Minibinder edits against a bacterial DUF4382 domain-containing protein

A tryptophan marked the site on this target, a bacterial DUF4382 domain-containing protein, where it lay among largely nonpolar strand residues. A script made edits to a 63-residue minibinder, each round starting from the best design so far, called the incumbent. All structures and binding outcomes here came from computation, and none was measured.

Target sequence: MTTLFTRTLRAATLGLLLSGPMATFAADGALEIETKVPASLSGKLSYASMKYWVEVPGQGNVEIWTDDEAYAALIDLVGTQVSLEGAMVTFTDGSVYFQPKLAKPSTGFTVRKNDEVNFDVLLNGEPLTHHDSYAGVDVAHQFAIQGGQVALIELFSGGVGCPVLYQLVVARQDSPTMISTEFGTCSDQGKLSPEPNGFTLNLPGNPSERWAWDASSLTLHKQS

Starting binder: MKNKEKLLVLKEKLEKALLEKGRIVFYSPEGYAIVRFNGEIVRFKFSPEEEDLEEIEKFINSL

Here is the predicted structure of the unmutated complex.
């Protein structure tokens, strides 16, 4: 099925203007999208030859095509590893590009909302765990540890009986990812205190709870 | 189905027993339950196979 976009790309027009006497190039008005196939790309985001690229291991460099505001979102990510959702786009002249969605490229833990109740927790764009029983999922806190990364996930029920629960995700190089059971007092009034080696999470309740993560011992402990 | 149901019962027992000691169970995408308790990391293959269920139950009884 061919998806038709009637989009003009002003970045391509600017490239033609920078070429000077080649202003006779047909600016975007002559090019139409022939195909658009959903895809994900992972690799190093680079800027070269006035273009943005994803350097895909073993496959080479894929040029990014998108609108001007999406290019602005990529500037701060140049030189980093990215995992982008989007589409492979083929134009009528046979040229092929990757068009990212304006979802922010992942460095570290992020959450992708797939629909009203389906969420993926991603690390550097790769899914680690999935939630299908919550109205909202967010990364409340994340930080680096030796050889890995940790995220404290906030889980929003959308109801009044148990508004908020938490989950800890610990991802380490060369070790199985650790995904905790859900925990907490159901309170949405928790207070997180980040610390150099972890965090403390104080949860109002009857009884209240205090949770502590210590990265040096890889231990999540309910202190009270 | 019987062993799958038993696994769910053991999951609840394990989580409750550890929580009473102020600890939490972790799970891995590769199908392990992981517990950090008393300075040790203990892993169980979290599966409905009889020997795996027996190992989980043995650990719970040792707490």

In the starting model, the binder's Gly22, Val25 and Tyr27 made backbone hydrogen bonds with the target's Lys222, Thr181 and Ile179, respectively. The binder's Leu19 and Ile24 met the target's Trp211, and its Phe26 and Ile34 lay against the target's Met178.

Round 1. L19K with S28T appeared to impair predicted binding severely. Leu19, in the binder's first helix, had rested on the target's Trp211, while Ser28, in its first strand, had only grazed the target's Pro176 and Thr177. The variant could not be placed reliably. Lysine may have been a poor substitute for a nonpolar contact, but neither edit could be blamed alone.

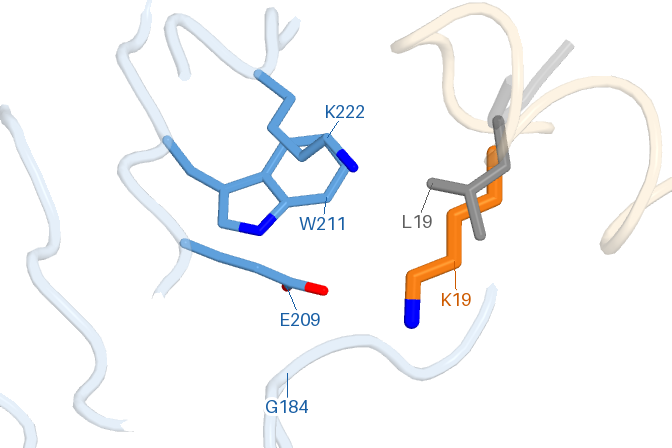
L19K, with the old side chain in gray, the new one in orange, and target residues including Glu209, Trp211 and Lys222 in blue. The close-ups each come from a single predicted structure, whose polar contacts are dashed; some don't hold up in repeat predictions, and the text doesn't count them.

Round 2. When I24A and I34K were made, predicted binding went down sharply, and no dependable pose remained. The binder's loop residue Ile24 had nestled against the target's Ser180, Thr181, Phe183, Trp211 and Leu220, and Ile34, in its second strand, had covered the target's Met178. Alanine probably underfilled the former patch, and lysine brought charge to the latter. Either could have done the damage.

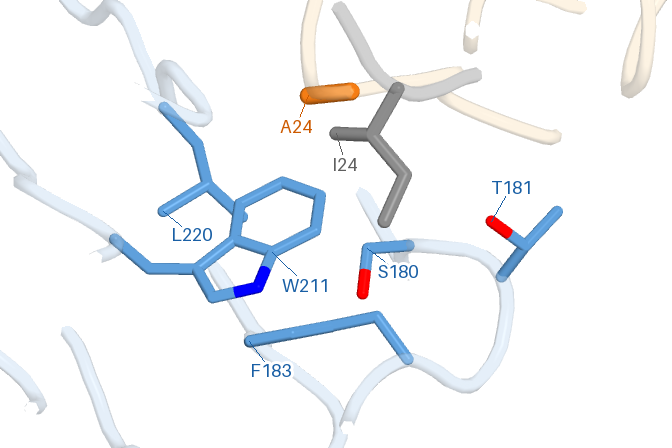
I24A, laid onto the earlier design's pose, near the target's Phe183, Trp211 and Leu220.

Round 3. As a result of V25S and I34L, computed affinity decreased greatly, and the binder's placement became uncertain. Val25, in the binder's loop, had bonded to the target's Thr181 through backbone atoms that serine also has, and leucine kept position 34 nonpolar. The old contacts therefore did not explain the loss, although both edits removed beta-branched side chains, which generally favor an extended backbone.

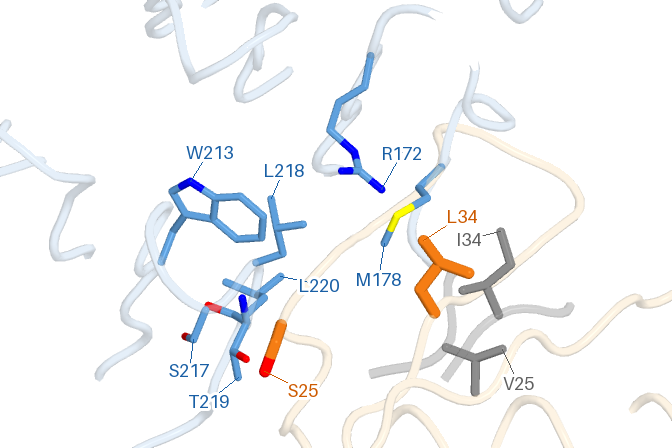
V25S and I34L, laid onto the earlier design's pose, with target residues including Met178, Leu218 and Leu220.

Round 4. The S28T variant was predicted to bind more loosely than the incumbent. Threonine pressed on the target's Pro176, which serine had only brushed. The binder's Phe26 gained the target's Val170 but lost Leu220, and its Pro29 left the target's Thr177. The added methyl group seemed to nudge the strand out of a better fit.

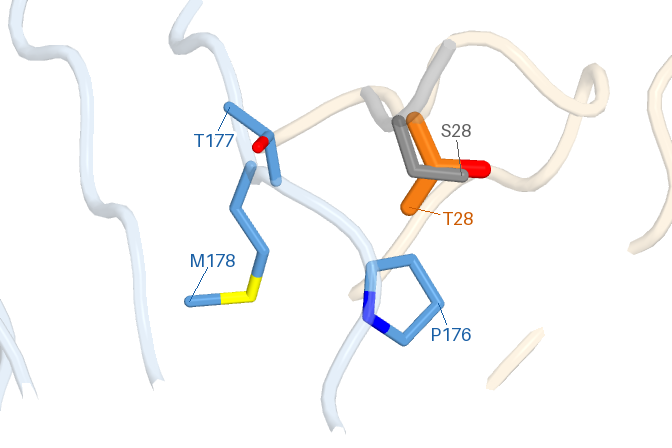
S28T beside the target's Pro176, Thr177 and Met178.

Round 5. In silico, the affinity of the R23Y and Y27L variant declined relative to the incumbent. In the binder's loop, Tyr23 lay against the target's Thr219 and His221 but lacked arginine's hydrogen bond to His221. In the first strand, Leu27 kept the backbone bond to the target's Ile179 but lost tyrosine's contact with Thr181. The binder's Ile24 also left Thr181, and its Phe26 left the target's Leu220. Thinner packing may have contributed, though the edits were not separated.

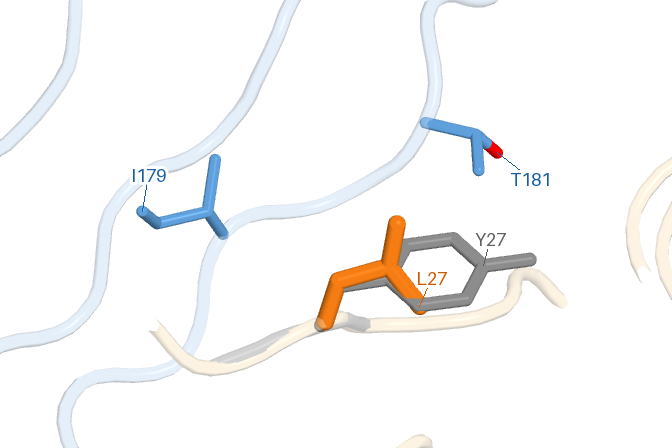
Y27L beside the target's Ile179 and Thr181.

Round 6. In the presence of I24V and S28K, modelled binding appeared greatly diminished, with no trustworthy pose. Valine trimmed the side chain facing the target's Phe183 and Leu220, while lysine put a long, charged group near its Pro176. Since even threonine had been unfavorable at binder position 28, lysine was a plausible but unproven cause.

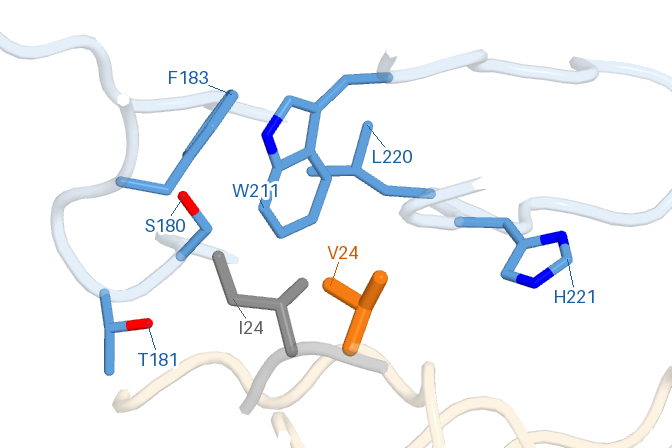
I24V, laid onto the earlier design's pose, near the target's Phe183, Trp211 and Leu220.

Round 7. F26N with P29Y appeared to impair predicted binding badly, leaving no convincing complex. The binder's Phe26 had reached from the first strand across the target's Leu168, Met178, Ile179, Ser180 and Leu220, a mostly hydrophobic surface that small, polar asparagine would cover poorly. Replacing Pro29 also removed a rigid loop residue that had touched the target's Thr177 and Ile179, so both edits were suspect.

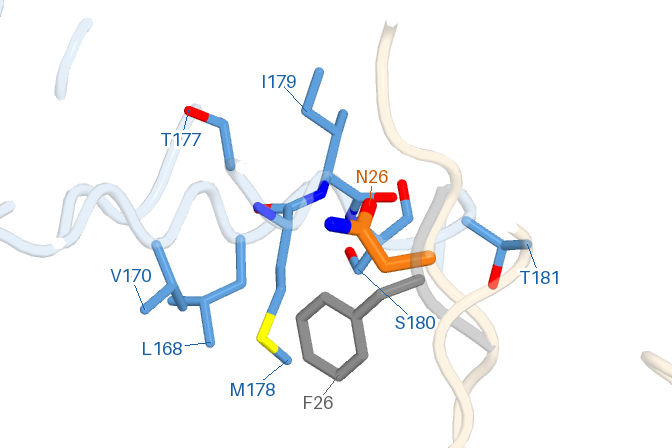
F26N, laid onto the earlier design's pose, near the target's Leu168, Met178 and Ile179.

Round 8. When R23V was made alone, predicted binding went down. Arginine had both leaned on and hydrogen-bonded to the target's His221, whereas valine found no lasting partner. The binder's Arg36 also lost its bond to the backbone of the target's Ser217. Position 23 apparently needed some hold on this target strand.

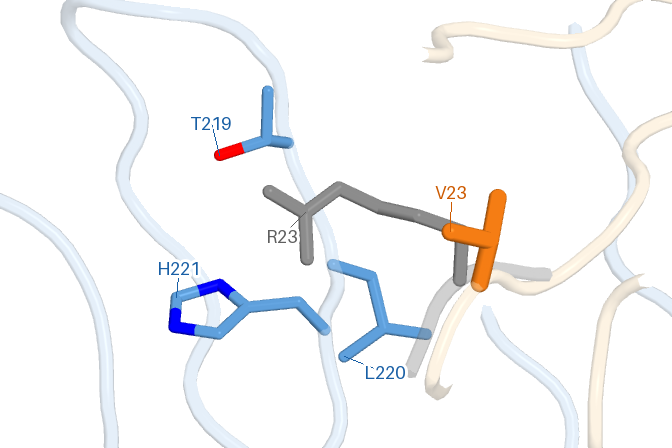
R23V beside the target's Thr219, Leu220 and His221.

Round 9. As a result of R23T and R43Y, computed affinity increased, and this variant replaced the starting design as the incumbent. Thr23 gave up the target's His221 for a hydrogen bond to the backbone of Leu220. In the binder's third strand, Tyr43 settled on the target's Pro176, which arginine had scarcely reached. The binder's Tyr32 joined it there, although its Ile24 lost the target's Trp211. Threonine offers a hydroxyl that valine lacks, and aromatic rings stack well on proline, so either edit could have helped.

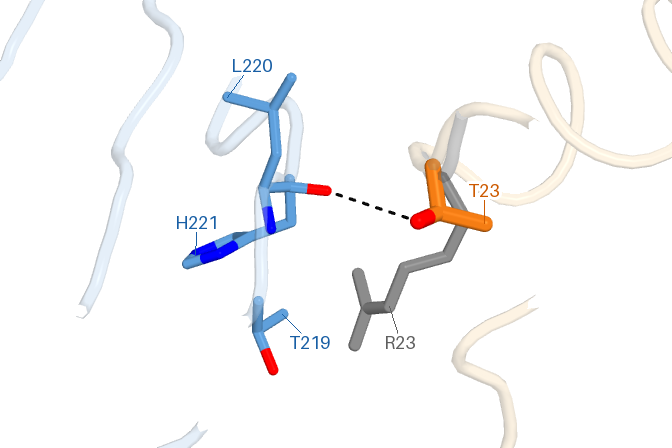
R23T beside the target's Thr219, Leu220 and His221.

Round 10. The I24V variant was predicted to bind more tightly than the incumbent and was carried forward. Valine kept the target's Ser180, Phe183 and Leu220, released Thr181 and regained Trp211. A slightly smaller branched side chain seemed to seat better here. This pointed further toward S28K as the problem in round 6, though the surrounding design had since changed.

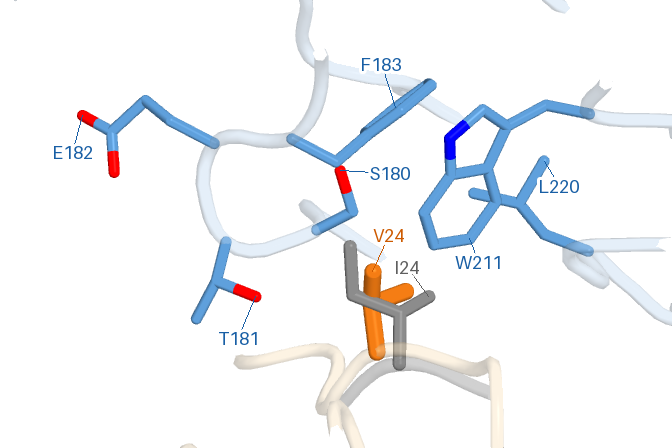
I24V among the target's Ser180, Phe183, Trp211 and Leu220.

Round 11. In silico, the affinity of the R36V and I41V variant improved over the incumbent, and both edits were kept. Arg36, in the binder's second strand, had bonded to the backbone of the target's Ser217 and rested on Thr219. Val36 merely skimmed that area, and Val41, in the third strand, brushed the target's Leu218 where isoleucine had made no stable contact. These faint contacts did not explain the gain, but a new backbone hydrogen bond between the binder's Val25 and the target's Thr181 suggested better seating of the loop.

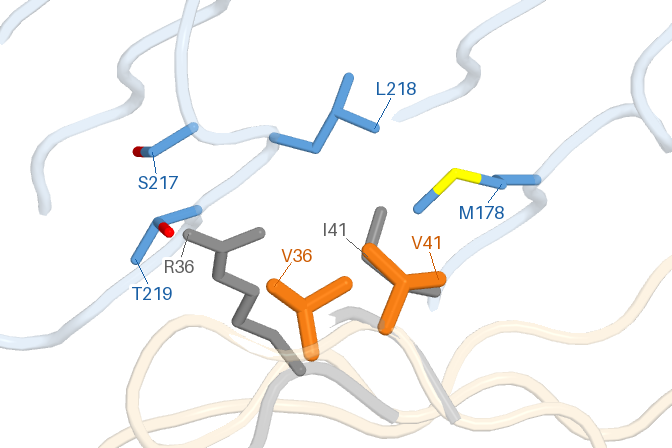
R36V and I41V near the target's Met178, Ser217, Leu218 and Thr219.

Round 12. In the presence of L8E and S28T, modelled binding appeared diminished. Position 8, in the binder's first helix, had no persistent target contact before or after. Thr28 again pressed on the target's Pro176, while the binder's Tyr32 lost that proline, its Pro29 lost the target's Ile179, and its Val25 lost the newly gained bond. The disturbance recalled round 4, although a cost from glutamate could not be excluded.

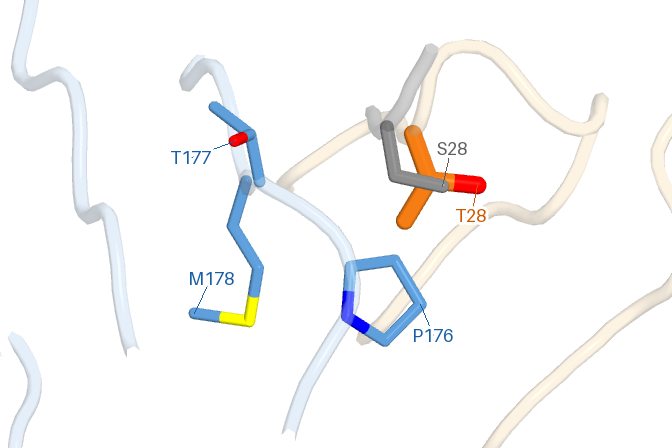
S28T near the target's Pro176, Thr177 and Met178.

Round 13. T23Y appeared to have little effect on predicted binding, so threonine stayed. Tyrosine exchanged the hydrogen bond to the target's Leu220 backbone for packing against His221, apparently an even trade. That tolerance made Y27L the likelier source of the decline in round 5.

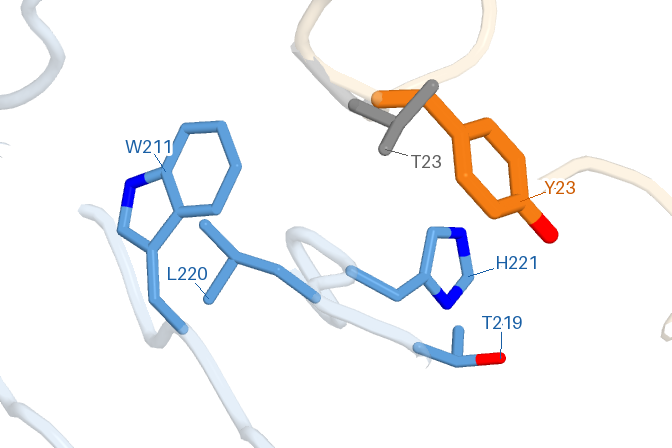
T23Y near the target's Thr219, Leu220 and His221.

Round 14. When L19M was made, predicted binding stayed about level, and leucine was retained. Methionine reached from the binder's helix to the target's Trp211 just as leucine had, suggesting that either nonpolar side chain could cover the ring.

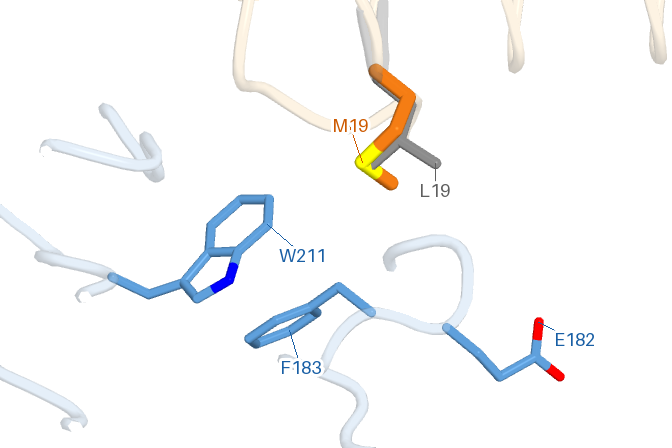
L19M beside the target's Glu182, Phe183 and Trp211.

Round 15. As a result of Y43F, computed affinity decreased steeply, and the binder had no reliable pose. Tyr43 had lain on the target's Pro176, and phenylalanine preserved the ring while removing only the hydroxyl. The hydroxyl thus seemed important, but the packing contact did not reveal why.

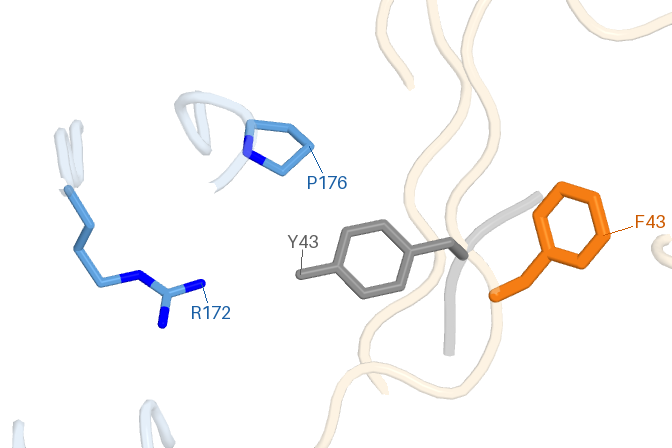
Y43F, laid onto the earlier design's pose, near the target's Arg172 and Pro176.

Round 16. The S28T and V36K variant was predicted to bind more loosely than the incumbent. Reaching further than valine, Lys36 lay along the target's Met178 and Thr219 and bonded to the backbone of Leu218, while Thr28 again met the target's Pro176. However, the binder's Val25 lost its added bond, and its Pro29 and Glu30 left the target's Ile179 and Pro176, respectively. The losses resembled those in round 12, leaving lysine's own effect unresolved.

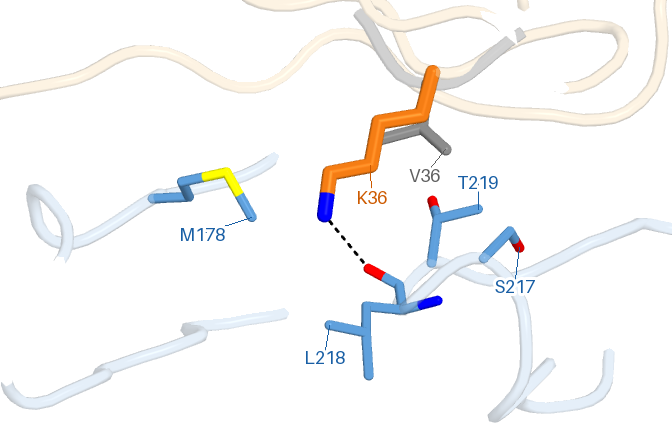
V36K near the target's Met178, Leu218 and Thr219.

Round 17. In silico, the V35I variant's affinity was on par with the incumbent, which was kept. Neither side chain at this position in the binder's second strand made sustained contact with the target, which probably explained the indifference.

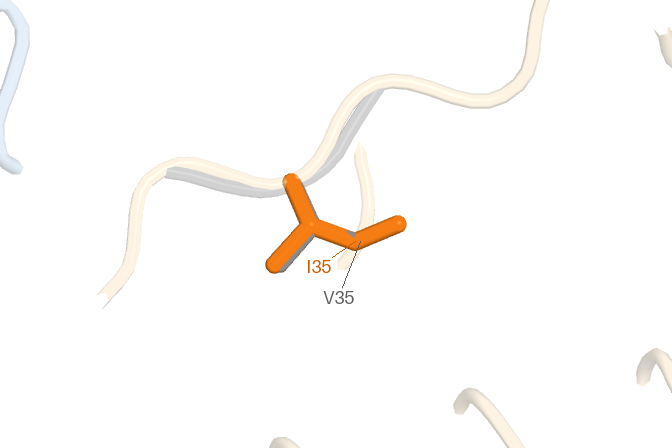
V35I, with no target residue close enough to be drawn.

The best design came from round 11 and carried R23T, I24V, R36V, I41V and R43Y. It was predicted to bind far better than the start, with a confidently modelled interface.

Final binder: MKNKEKLLVLKEKLEKALLEKGTVVFYSPEGYAIVVFNGEVVYFKFSPEEEDLEEIEKFINSL

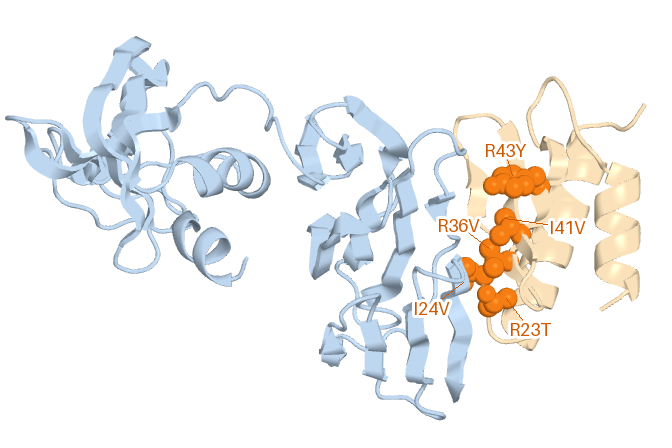
The whole final complex, with the target in pale blue, the binder in pale orange and the side chains changed from the start as orange spheres.

Overall, the predictions favored an extended binder segment in which Gly22, Val25 and Tyr27 paired with the target's backbone, with nonpolar packing alongside. Leucine or methionine at binder position 19 and valine at 24 suited the target's Trp211, while the binder's Phe26 and Ile34 covered the target's Met178. At position 23, threonine's hydrogen bond and tyrosine's packing served about equally. Around the target's Pro176, the models preferred a small serine at binder position 28 and tyrosine, hydroxyl included, at 43. Valines at 36 and 41 were favored as a pair.

The clearest things to avoid were valine at 23, threonine at 28 and phenylalanine at 43, each unfavorable alone. On the weaker evidence of paired edits, the predictions also disfavored lysine at 19, 28 or 34, alanine at 24, and the tested replacements of Val25, Phe26, Tyr27, Pro29 and Ile34.